# Fitting an antibody to a mixed charged and nonpolar site on FeoA

This site on bacterial ferrous iron transport protein A (FeoA) posed a problem of mixed chemistry. Small alanines and nonpolar leucines and methionines lay among arginines and glutamates, so an antibody Fv had to cover greasy surface without burying unpaired charges. All structures and effects described here came from computational prediction, and none was confirmed by experiment.

Target sequence: MVLSLKDMAAGATARVTGYAPGGAAYRQKLLSMGLTPGTALRVLRVAPLGDPVVIEVRGYQLSLRKAEASALSIEETAA

Starting Fv: VH: QVQLVQSGAEVKKPGASVKVSCKAFGYTFTDHYIHWVRQAPGQGLEWVGWIRPITGLTNYAQKFQGRVTMTRDTSISTAYMELSRLRSDDTAVYYCARSPGTSFDQSIWGQGTMVTVSS VL: DIQMTQSPSSVSASVGDRVTIACRASESIIDGLNWYQQRPGKAPQLLIYATSTLQSGVPSRFSGSGSGTDFTLTINSLQPEDFATYYCQQSYNNHLTFGGGTKLEIK

Predicted structure:
């Protein structure tokens, strides 16, 4: 089951596994942000409509629009 | 109406196990985390762990690692917490709670289940 | 685990008073701090999440502030129903921890 970042609770962690099909423009943007397969991230908060999703990655914060967050394939991890 | 309904009070001897249930109503059970939080009489809140119902992924407080097991049955929208090798300091009210998330109605708690461990 | 320290452990106050409650994290939690209210004999209820965002239905006399390690809950113009115990809780990581609680009593 592939989970979406917008459905994760604050504090939850995940690892990037890839990108959604048909999202070439979003893939390039996500790559430029450093969101590559194997990258660990933490959800800091999700706005009520799932836009934006704020994450922590490599010690810095990124704000993802709903379309960007949806284009990222992730696997939720436990501590 | 969104609601979490827990199983009834339990009285146990030291060394036994207890399994508390938490049935969800009024929302899609697999969309939110279920946390378990306990409160000993006259004491503060203590997080026990969470379960992710859609995947079954669990995460436990270190204090309970090896003694707690959280499970769920998605067909009946029910989460479970089992605590083994009970001791008297496990006497507490055990709450299930729906995790804060993207939903406005994020702070939904069960009514609590009193577990008493006595000789 | 991230330790959460609340102060004071109890406060006596009158209806109409302004009350502040402090919460300190042992390491930075950015803005991942929630506040709960627990009335006697009841389950806790979320008041504030993400440091300063009021949960739906919470009166505007409640406010939260802070960042990093130091956080504050403020209750302006205390009401009779506000006499309860208050808990902070960090939601920065997967091993959630609560503060020890602050009991707010009527004087």
């Amino acid at each position: 089951m592939v989970l979406s970042l917008k459905d994760m609770a604050a504090g939850a962690t995940a690892r990037v596994t890839g990108y959604a099909p048909g999202g070439a423009a979003y893939r390039q943007k996500l790559l430029s942000m450093g969101l590559t397969p194997g990258t660990a991230l933490r959800v800091l908060r999700v706005a009520p409509l799932g836009d934006p999703v704020v994450i922590e990655v490599r010690g810095y914060q990124l704000s993802l629009r709903k379309a960007e967050a949806s284009a990222l394939s992730i696997e939720e991890t436990a501590a | 109406q969104v609601q979490l309904v827990q199983s009834g009070a339990e009285v146990k001897k030291p060394g036994a196990s207890v399994k508390v249930s938490c049935k969800a109503f009024g929302y899609t059970f697999t969309d939110h985390y279920i946390h378990w939080v306990r409160q000993a009489p006259g004491q503060g809140l203590e997080w026990v762990g969470w379960i992710r119902p859609i995947t079954g992924l669990t995460n436990y407080a270190q204090k309970f690692q090896g003694r707690v097991t959280m499970t769920r049955d998605t067909s009946i929208s029910t989460a479970y917490m089992e605590l083994s090798r009970l001791r008297s300091d496990d006497t507490a009210v055990y709450y299930c709670a729906r995790s804060p998330g993207t939903s406005f109605d994020q702070s939904i708690w069960g009514q609590g289940t009193m577990v008493t461990v006595s000789s | 685990d991230i330790q959460m320290t609340q102060s004071p452990s109890s406060v006596s106050a009158s209806v109409g008073d302004r009350v502040t409650i402090a919460c300190r994290a042992s390491e930075s939690i950015i803005d991942g701090l929630n506040w709960y209210q627990q009335r006697p004999g009841k389950a806790p209820q979320l008041l504030i999440y993400a440091t300063s965002t009021l949960q739906s239905g919470v009166p505007s006399r409640f406010s939260g502030s802070g960042s990093g390690t130091d956080f504050t809950l403020t209750i302006n113009s205390l009401q009779p129903e506000d006499f309860a115990t208050y808990y902070c809780q960090q939601s920065y990581n997967n091993h959630l921890t609560f503060g020890g609680g602050t009991k707010l009593e009527i004087k």

HC and LC mark the antibody's heavy and light chains, each numbered sequentially. Every design was built on and compared with the best so far, called the working design.

## 1. HC L57F

HC L57F was expected to reduce affinity sharply. The CDR-H2 leucine had rested against target E76, T77 and A78, but with phenylalanine the antibody could not be placed reliably. The rigid ring may have fitted poorly in these particular surroundings.

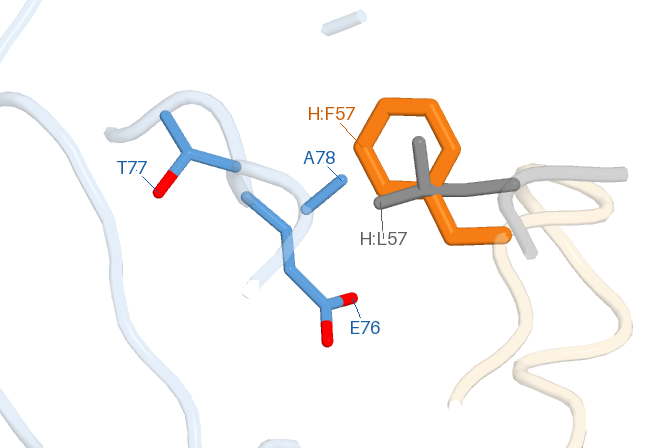
HC L57F beside target E76, T77 and A78, with the old side chain gray, the new one orange and target residues blue. Only one of the repeated predictions is pictured each time, with dashes for its possible hydrogen bonds; the description keeps to bonds found in a majority of the models.

## 2. HC N59F + LC Y92L

Together, HC N59F + LC Y92L were expected to reduce affinity greatly. HC N59 in CDR-H2 had only grazed target A78 and A79. LC Y92 in CDR-L3 had lain against target R42, L44 and E56, hydrogen bonding to E56 and, through its own backbone, to R42. No dependable binding mode remained, and either mutation could have been responsible.

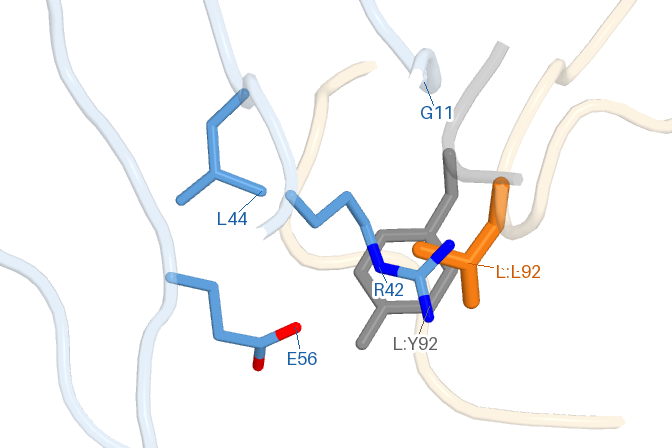
LC Y92L overlaid on the earlier pose, with target G11, R42, L44 and E56.

## 3. LC Y92F

A large loss of affinity was predicted for LC Y92F. Phenylalanine kept the ring and lacked only the hydroxyl, yet the complex became uncertain. This suggested that the hydrogen bond to the target E56 carboxylate was important.

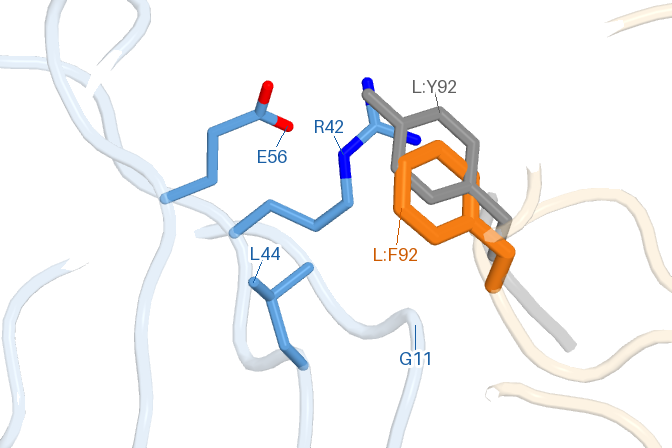
LC Y92F with target G11, R42, L44 and E56.

## 4. HC I54D

HC I54D was expected to reduce affinity severely. This CDR-H2 isoleucine had covered target M1 and L3, and the variant had no well-defined placement. Aspartate probably paid a high price for shedding water beside nonpolar side chains.

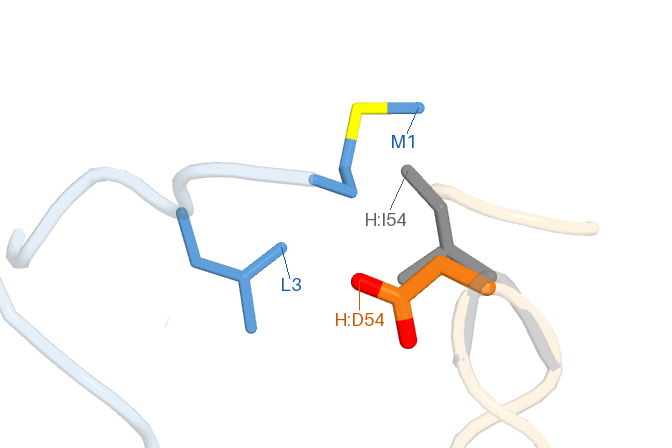
HC I54D overlaid on the earlier pose, with target M1 and L3.

## 5. HC F104W

HC F104W was expected to enhance affinity. The CDR-H3 phenylalanine had scarcely reached target P48, whereas tryptophan settled against both P48 and L49. The larger indole plausibly covered this hydrophobic loop more fully. Elsewhere, HC R52 gained a hydrogen bond to the target D7 backbone, and LC D31 packed against target R45. This became the working design.

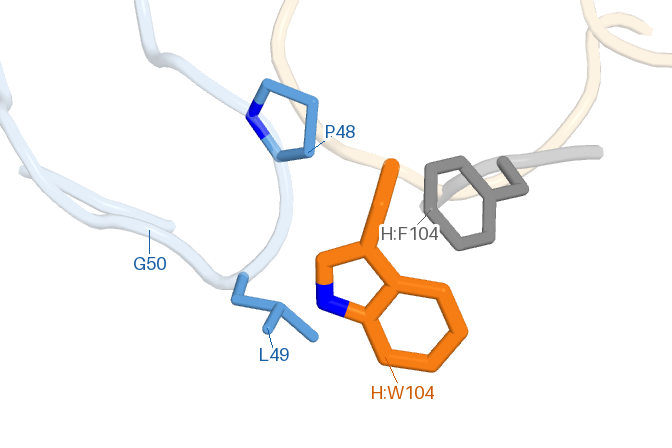
HC F104W with target P48, L49 and G50, the old binder overlaid on the new pose.

## 6. HC Y33N + LC Y92D

Predicted affinity fell steeply with HC Y33N + LC Y92D. HC Y33 in CDR-H1 had contacted target M8, A9 and E76, hydrogen bonding to E76 and the A9 backbone. With both tyrosines replaced, no credible complex emerged. Short polar groups presumably could not supply the rings' reach or surface.

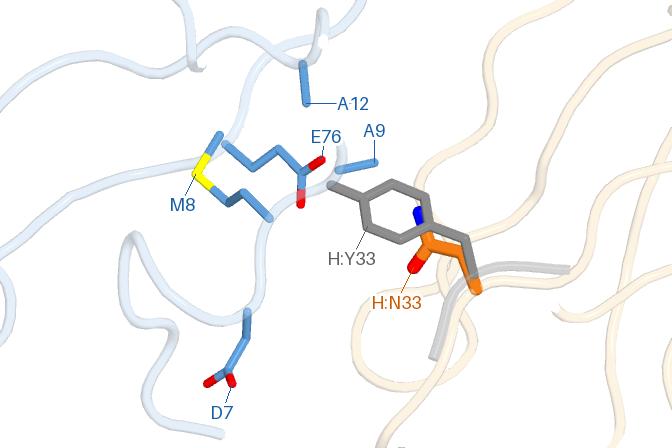
HC Y33N overlaid on the earlier pose, with target D7, M8, A9, A12 and E76.

## 7. HC I54V + HC Q106L

The pair HC I54V + HC Q106L was expected to reduce affinity. Valine preserved the contact with target M1, and HC position 106 in CDR-H3 had no lasting target contact before or after.

The changes lay elsewhere. HC Y33 lost its packing on target M8 and A9 and its bond to the A9 backbone. Meanwhile, HC N59 reached target A78, and HC W104 met target A9 and bonded to the A10 backbone. Those gains apparently did not compensate.

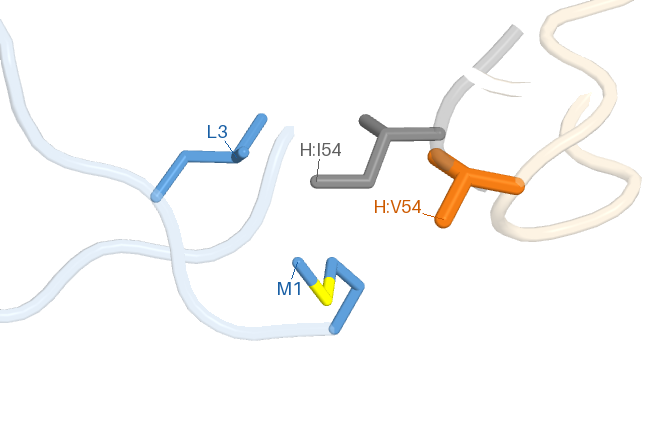
HC I54V with target M1 and L3.

## 8. HC I54V + LC Y49N

HC I54V + LC Y49N was expected to leave affinity essentially unchanged. Valine again touched target M1, while neither residue at LC framework position 49 engaged the target consistently. The HC Y33 bond to the target A9 backbone and LC D31 packing on target R45 disappeared at little apparent cost.

Valine thus seemed tolerable, hinting that HC Q106L had caused the previous loss. The working design stayed as it was.

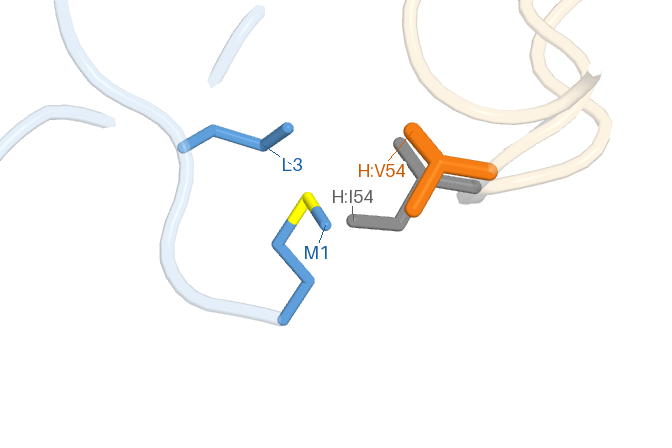
HC I54V beside target M1 and L3.

## 9. LC N94L

Lower affinity was expected from LC N94L. The CDR-L3 asparagine had hydrogen bonded to target T13, whereas leucine leaned on target G11 and A12. HC Y33 also lost its bond to the target A9 backbone. Nonpolar contact seemed a poor trade for the polar interaction here.

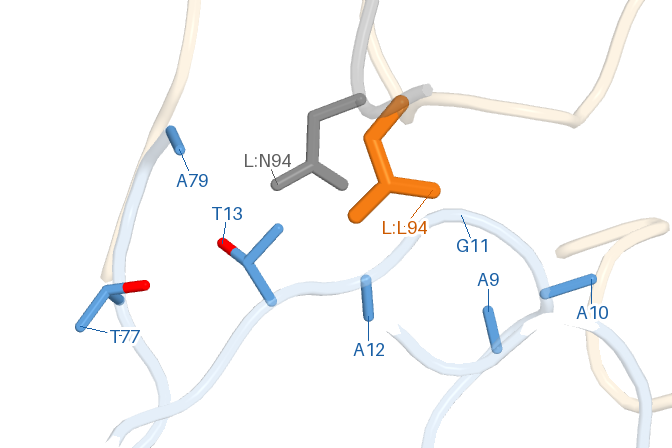
LC N94L with target A9 to T13, T77 and A79.

## 10. HC L57F + HC N59I

In combination, HC L57F + HC N59I were expected to enhance affinity. Phenylalanine retained the contacts with target E76, T77 and A78, and isoleucine sat against A78, which asparagine had merely brushed. HC W50 gained packing on target A9 and A12, although HC Y33 lost its bond to the A9 backbone.

HC L57F alone had fared badly in design 1, so its effect probably depended on the neighboring isoleucine, on HC W104, or on both. Both new mutations joined the working design.

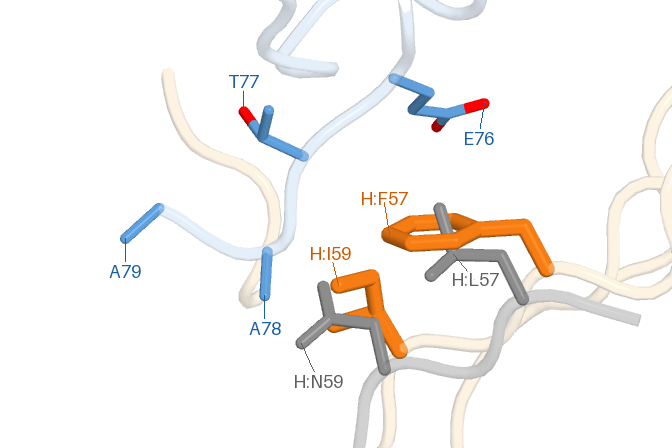
HC L57F + HC N59I with target E76, T77, A78 and A79.

## 11. HC G101P

HC G101P was expected to reduce affinity drastically. The CDR-H3 glycine had only skimmed target A9 and A10, so lost contacts hardly explained why the variant could not be positioned reliably. Proline's restricted backbone may have distorted the loop.

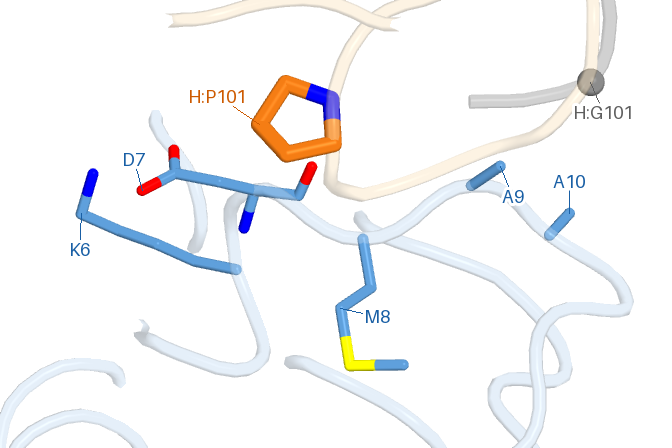
HC G101P overlaid on the earlier pose, with target K6 to A10.

## 12. LC Y92W

With LC Y92W, a major drop in affinity was predicted. Tyrosine's contacts with target R42, L44 and E56 gave way to an uncertain complex. Tryptophan is aromatic and can donate a hydrogen bond, but its bulk and donor position probably did not suit this spot.

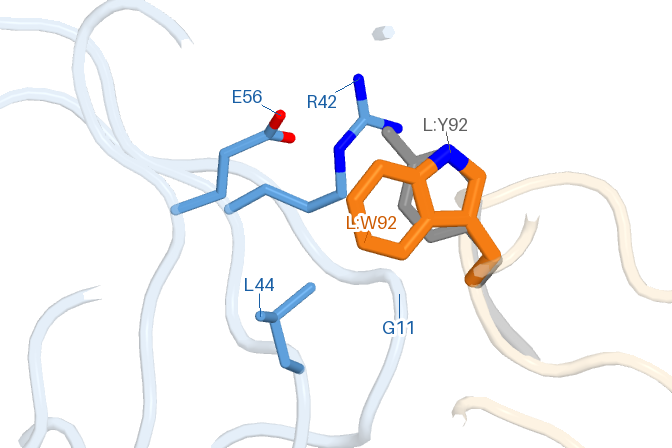
LC Y92W with target G11, R42, L44 and E56.

## 13. HC Y33R + LC D31N

HC Y33R + LC D31N was expected to reduce affinity greatly. One mutation removed the ring lying against target M8, A9 and E76, and the other neutralized the CDR-L1 aspartate that had formed a salt bridge with target R45. No trustworthy arrangement emerged, and the two costs could not be separated.

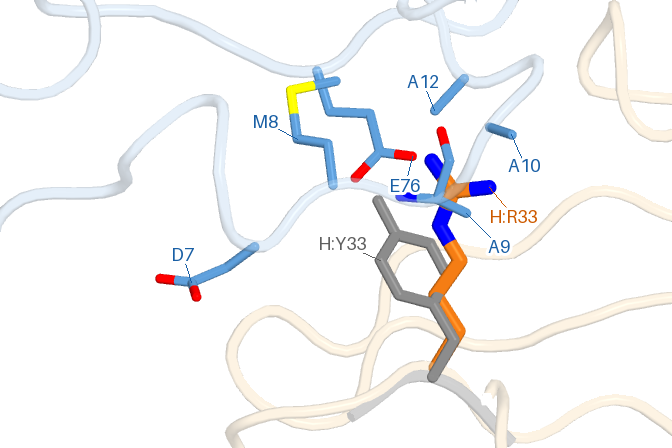
HC Y33R overlaid on the earlier pose, with target D7 to A10, A12 and E76.

## 14. LC Y49N + LC N94G

Much weaker binding was expected for LC Y49N + LC N94G. In the working design, LC Y49 grazed target P48, while LC N94 made a backbone-to-backbone hydrogen bond with target G11 and also bonded to the A78 backbone. The variant's placement was unresolved. Because LC Y49N had been tolerated in design 8, a loop loosened by glycine seemed the likelier cause, though the background differed.

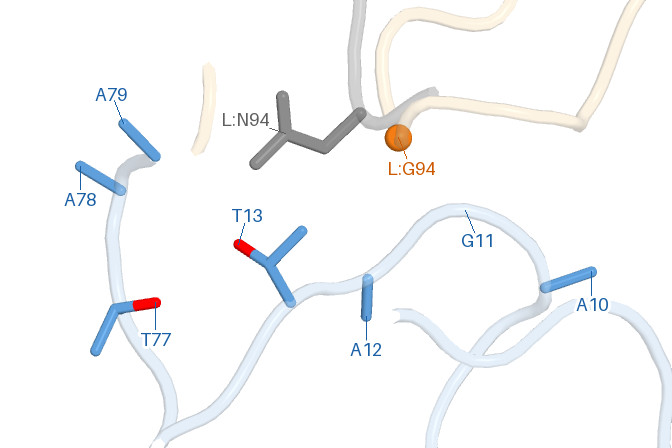
LC N94G overlaid on the earlier pose, with target A10 to T13 and T77 to A79.

## 15. LC Y92L

On its own, LC Y92L was expected to reduce affinity sharply. No reliable complex replaced the one in which tyrosine met target R42, L44 and E56. Leucine offered neither ring nor hydroxyl, so hydrophobicity alone appeared insufficient.

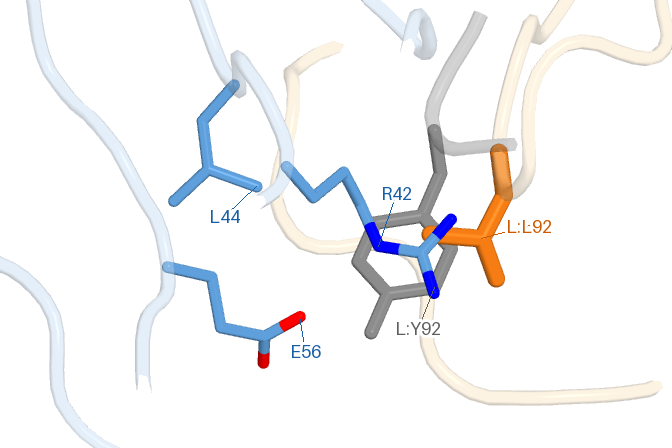
LC Y92L overlaid on the earlier pose, with target R42, L44 and E56.

## 16. HC Y33M + LC Y92S

HC Y33M + LC Y92S brought a large predicted reduction in affinity. The tyrosines had hydrogen bonded to target E76 and E56 respectively, and without them the binding mode was unclear. Methionine's side chain lacked a donor, and serine's hydroxyl probably fell short.

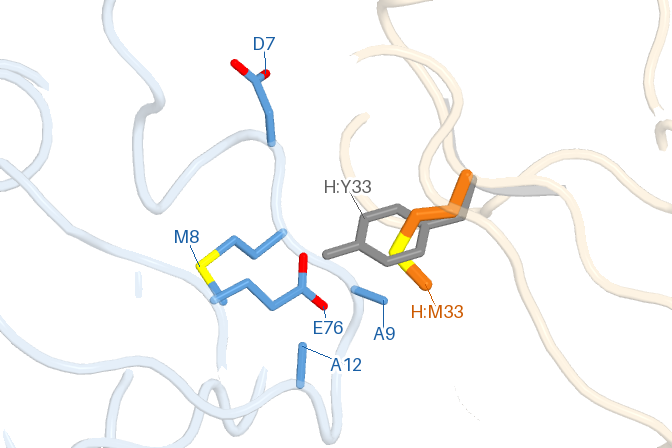
HC Y33M overlaid on the earlier pose, with target D7, M8, A9, A12 and E76.

## 17. HC Y33R + HC F57L

Affinity was expected to drop heavily with HC Y33R + HC F57L. Both rings had bordered target E76, and the variant found no convincing fit. Arginine could in principle pair with that glutamate, but perhaps could not reproduce tyrosine's packing on target M8 and A9. The return to leucine may also have contributed.

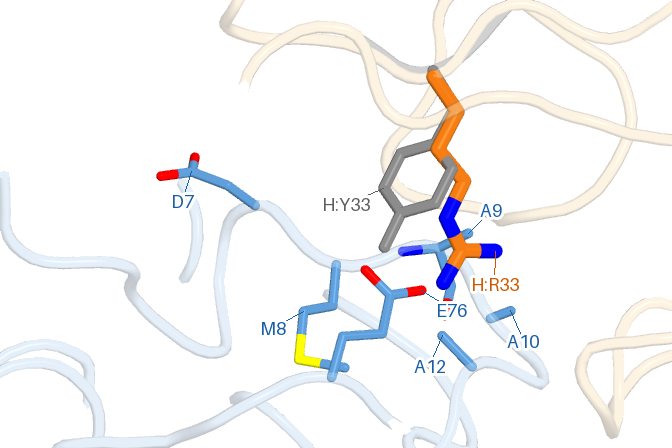
HC Y33R overlaid on the earlier pose, beside target D7 to A10, A12 and E76.

## 18. HC T102M + LC A50W

HC T102M + LC A50W was expected to reduce affinity. The CDR-H3 threonine had nestled against target M8 and A9, whereas methionine only brushed K6, D7 and V46. In CDR-L2, alanine had scarcely reached target R45, while tryptophan covered R45, V46 and A47. The lost CDR-H3 fit may have outweighed that added surface, but neither mutation was tried alone.

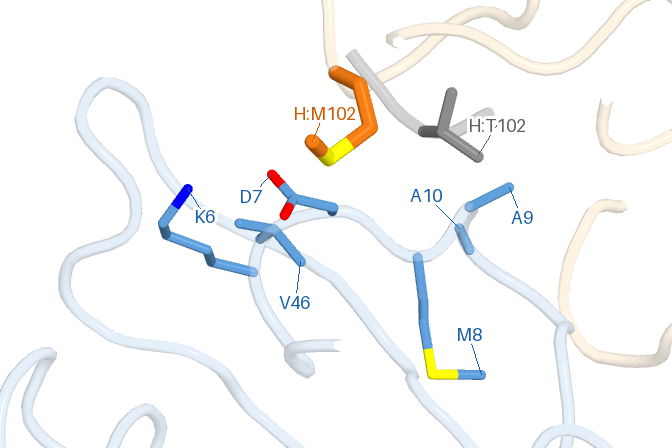
HC T102M with target K6 to A10 and V46.

## What this target wants from a binder

Design 10 was the best overall, carrying HC L57F + HC N59I + HC F104W. These mutations were expected to enhance affinity greatly over the start, with moderate confidence in the modelled interface.

Final Fv: VH: QVQLVQSGAEVKKPGASVKVSCKAFGYTFTDHYIHWVRQAPGQGLEWVGWIRPITGFTIYAQKFQGRVTMTRDTSISTAYMELSRLRSDDTAVYYCARSPGTSWDQSIWGQGTMVTVSS VL: DIQMTQSPSSVSASVGDRVTIACRASESIIDGLNWYQQRPGKAPQLLIYATSTLQSGVPSRFSGSGSGTDFTLTINSLQPEDFATYYCQQSYNNHLTFGGGTKLEIK

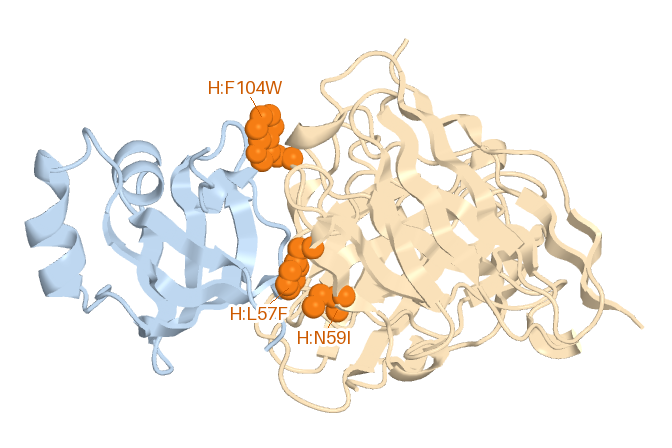
The final complex, with the target pale blue, the binder pale orange and side chains differing from the start as orange spheres.

The predictions favored keeping partners for the target's charges. The clearest case was tyrosine at LC 92, with its ring against target R42 and L44 and its hydroxyl toward E56. HC Y33 and HC R52 engaged target E76, and LC D31 paired with target R45, although none of these was mutated alone. Asparagine was preferred at LC 94.

Around those polar contacts, the predictions favored nonpolar coverage: tryptophan at HC 104 against target P48, phenylalanine and isoleucine together at HC 57 and 59 near target A78, and isoleucine or probably valine at HC 54 beside target M1. They argued against replacing LC Y92, putting aspartate at HC 54 or proline at HC 101, and adding bulk at the expense of an existing hydrogen bond or close fit.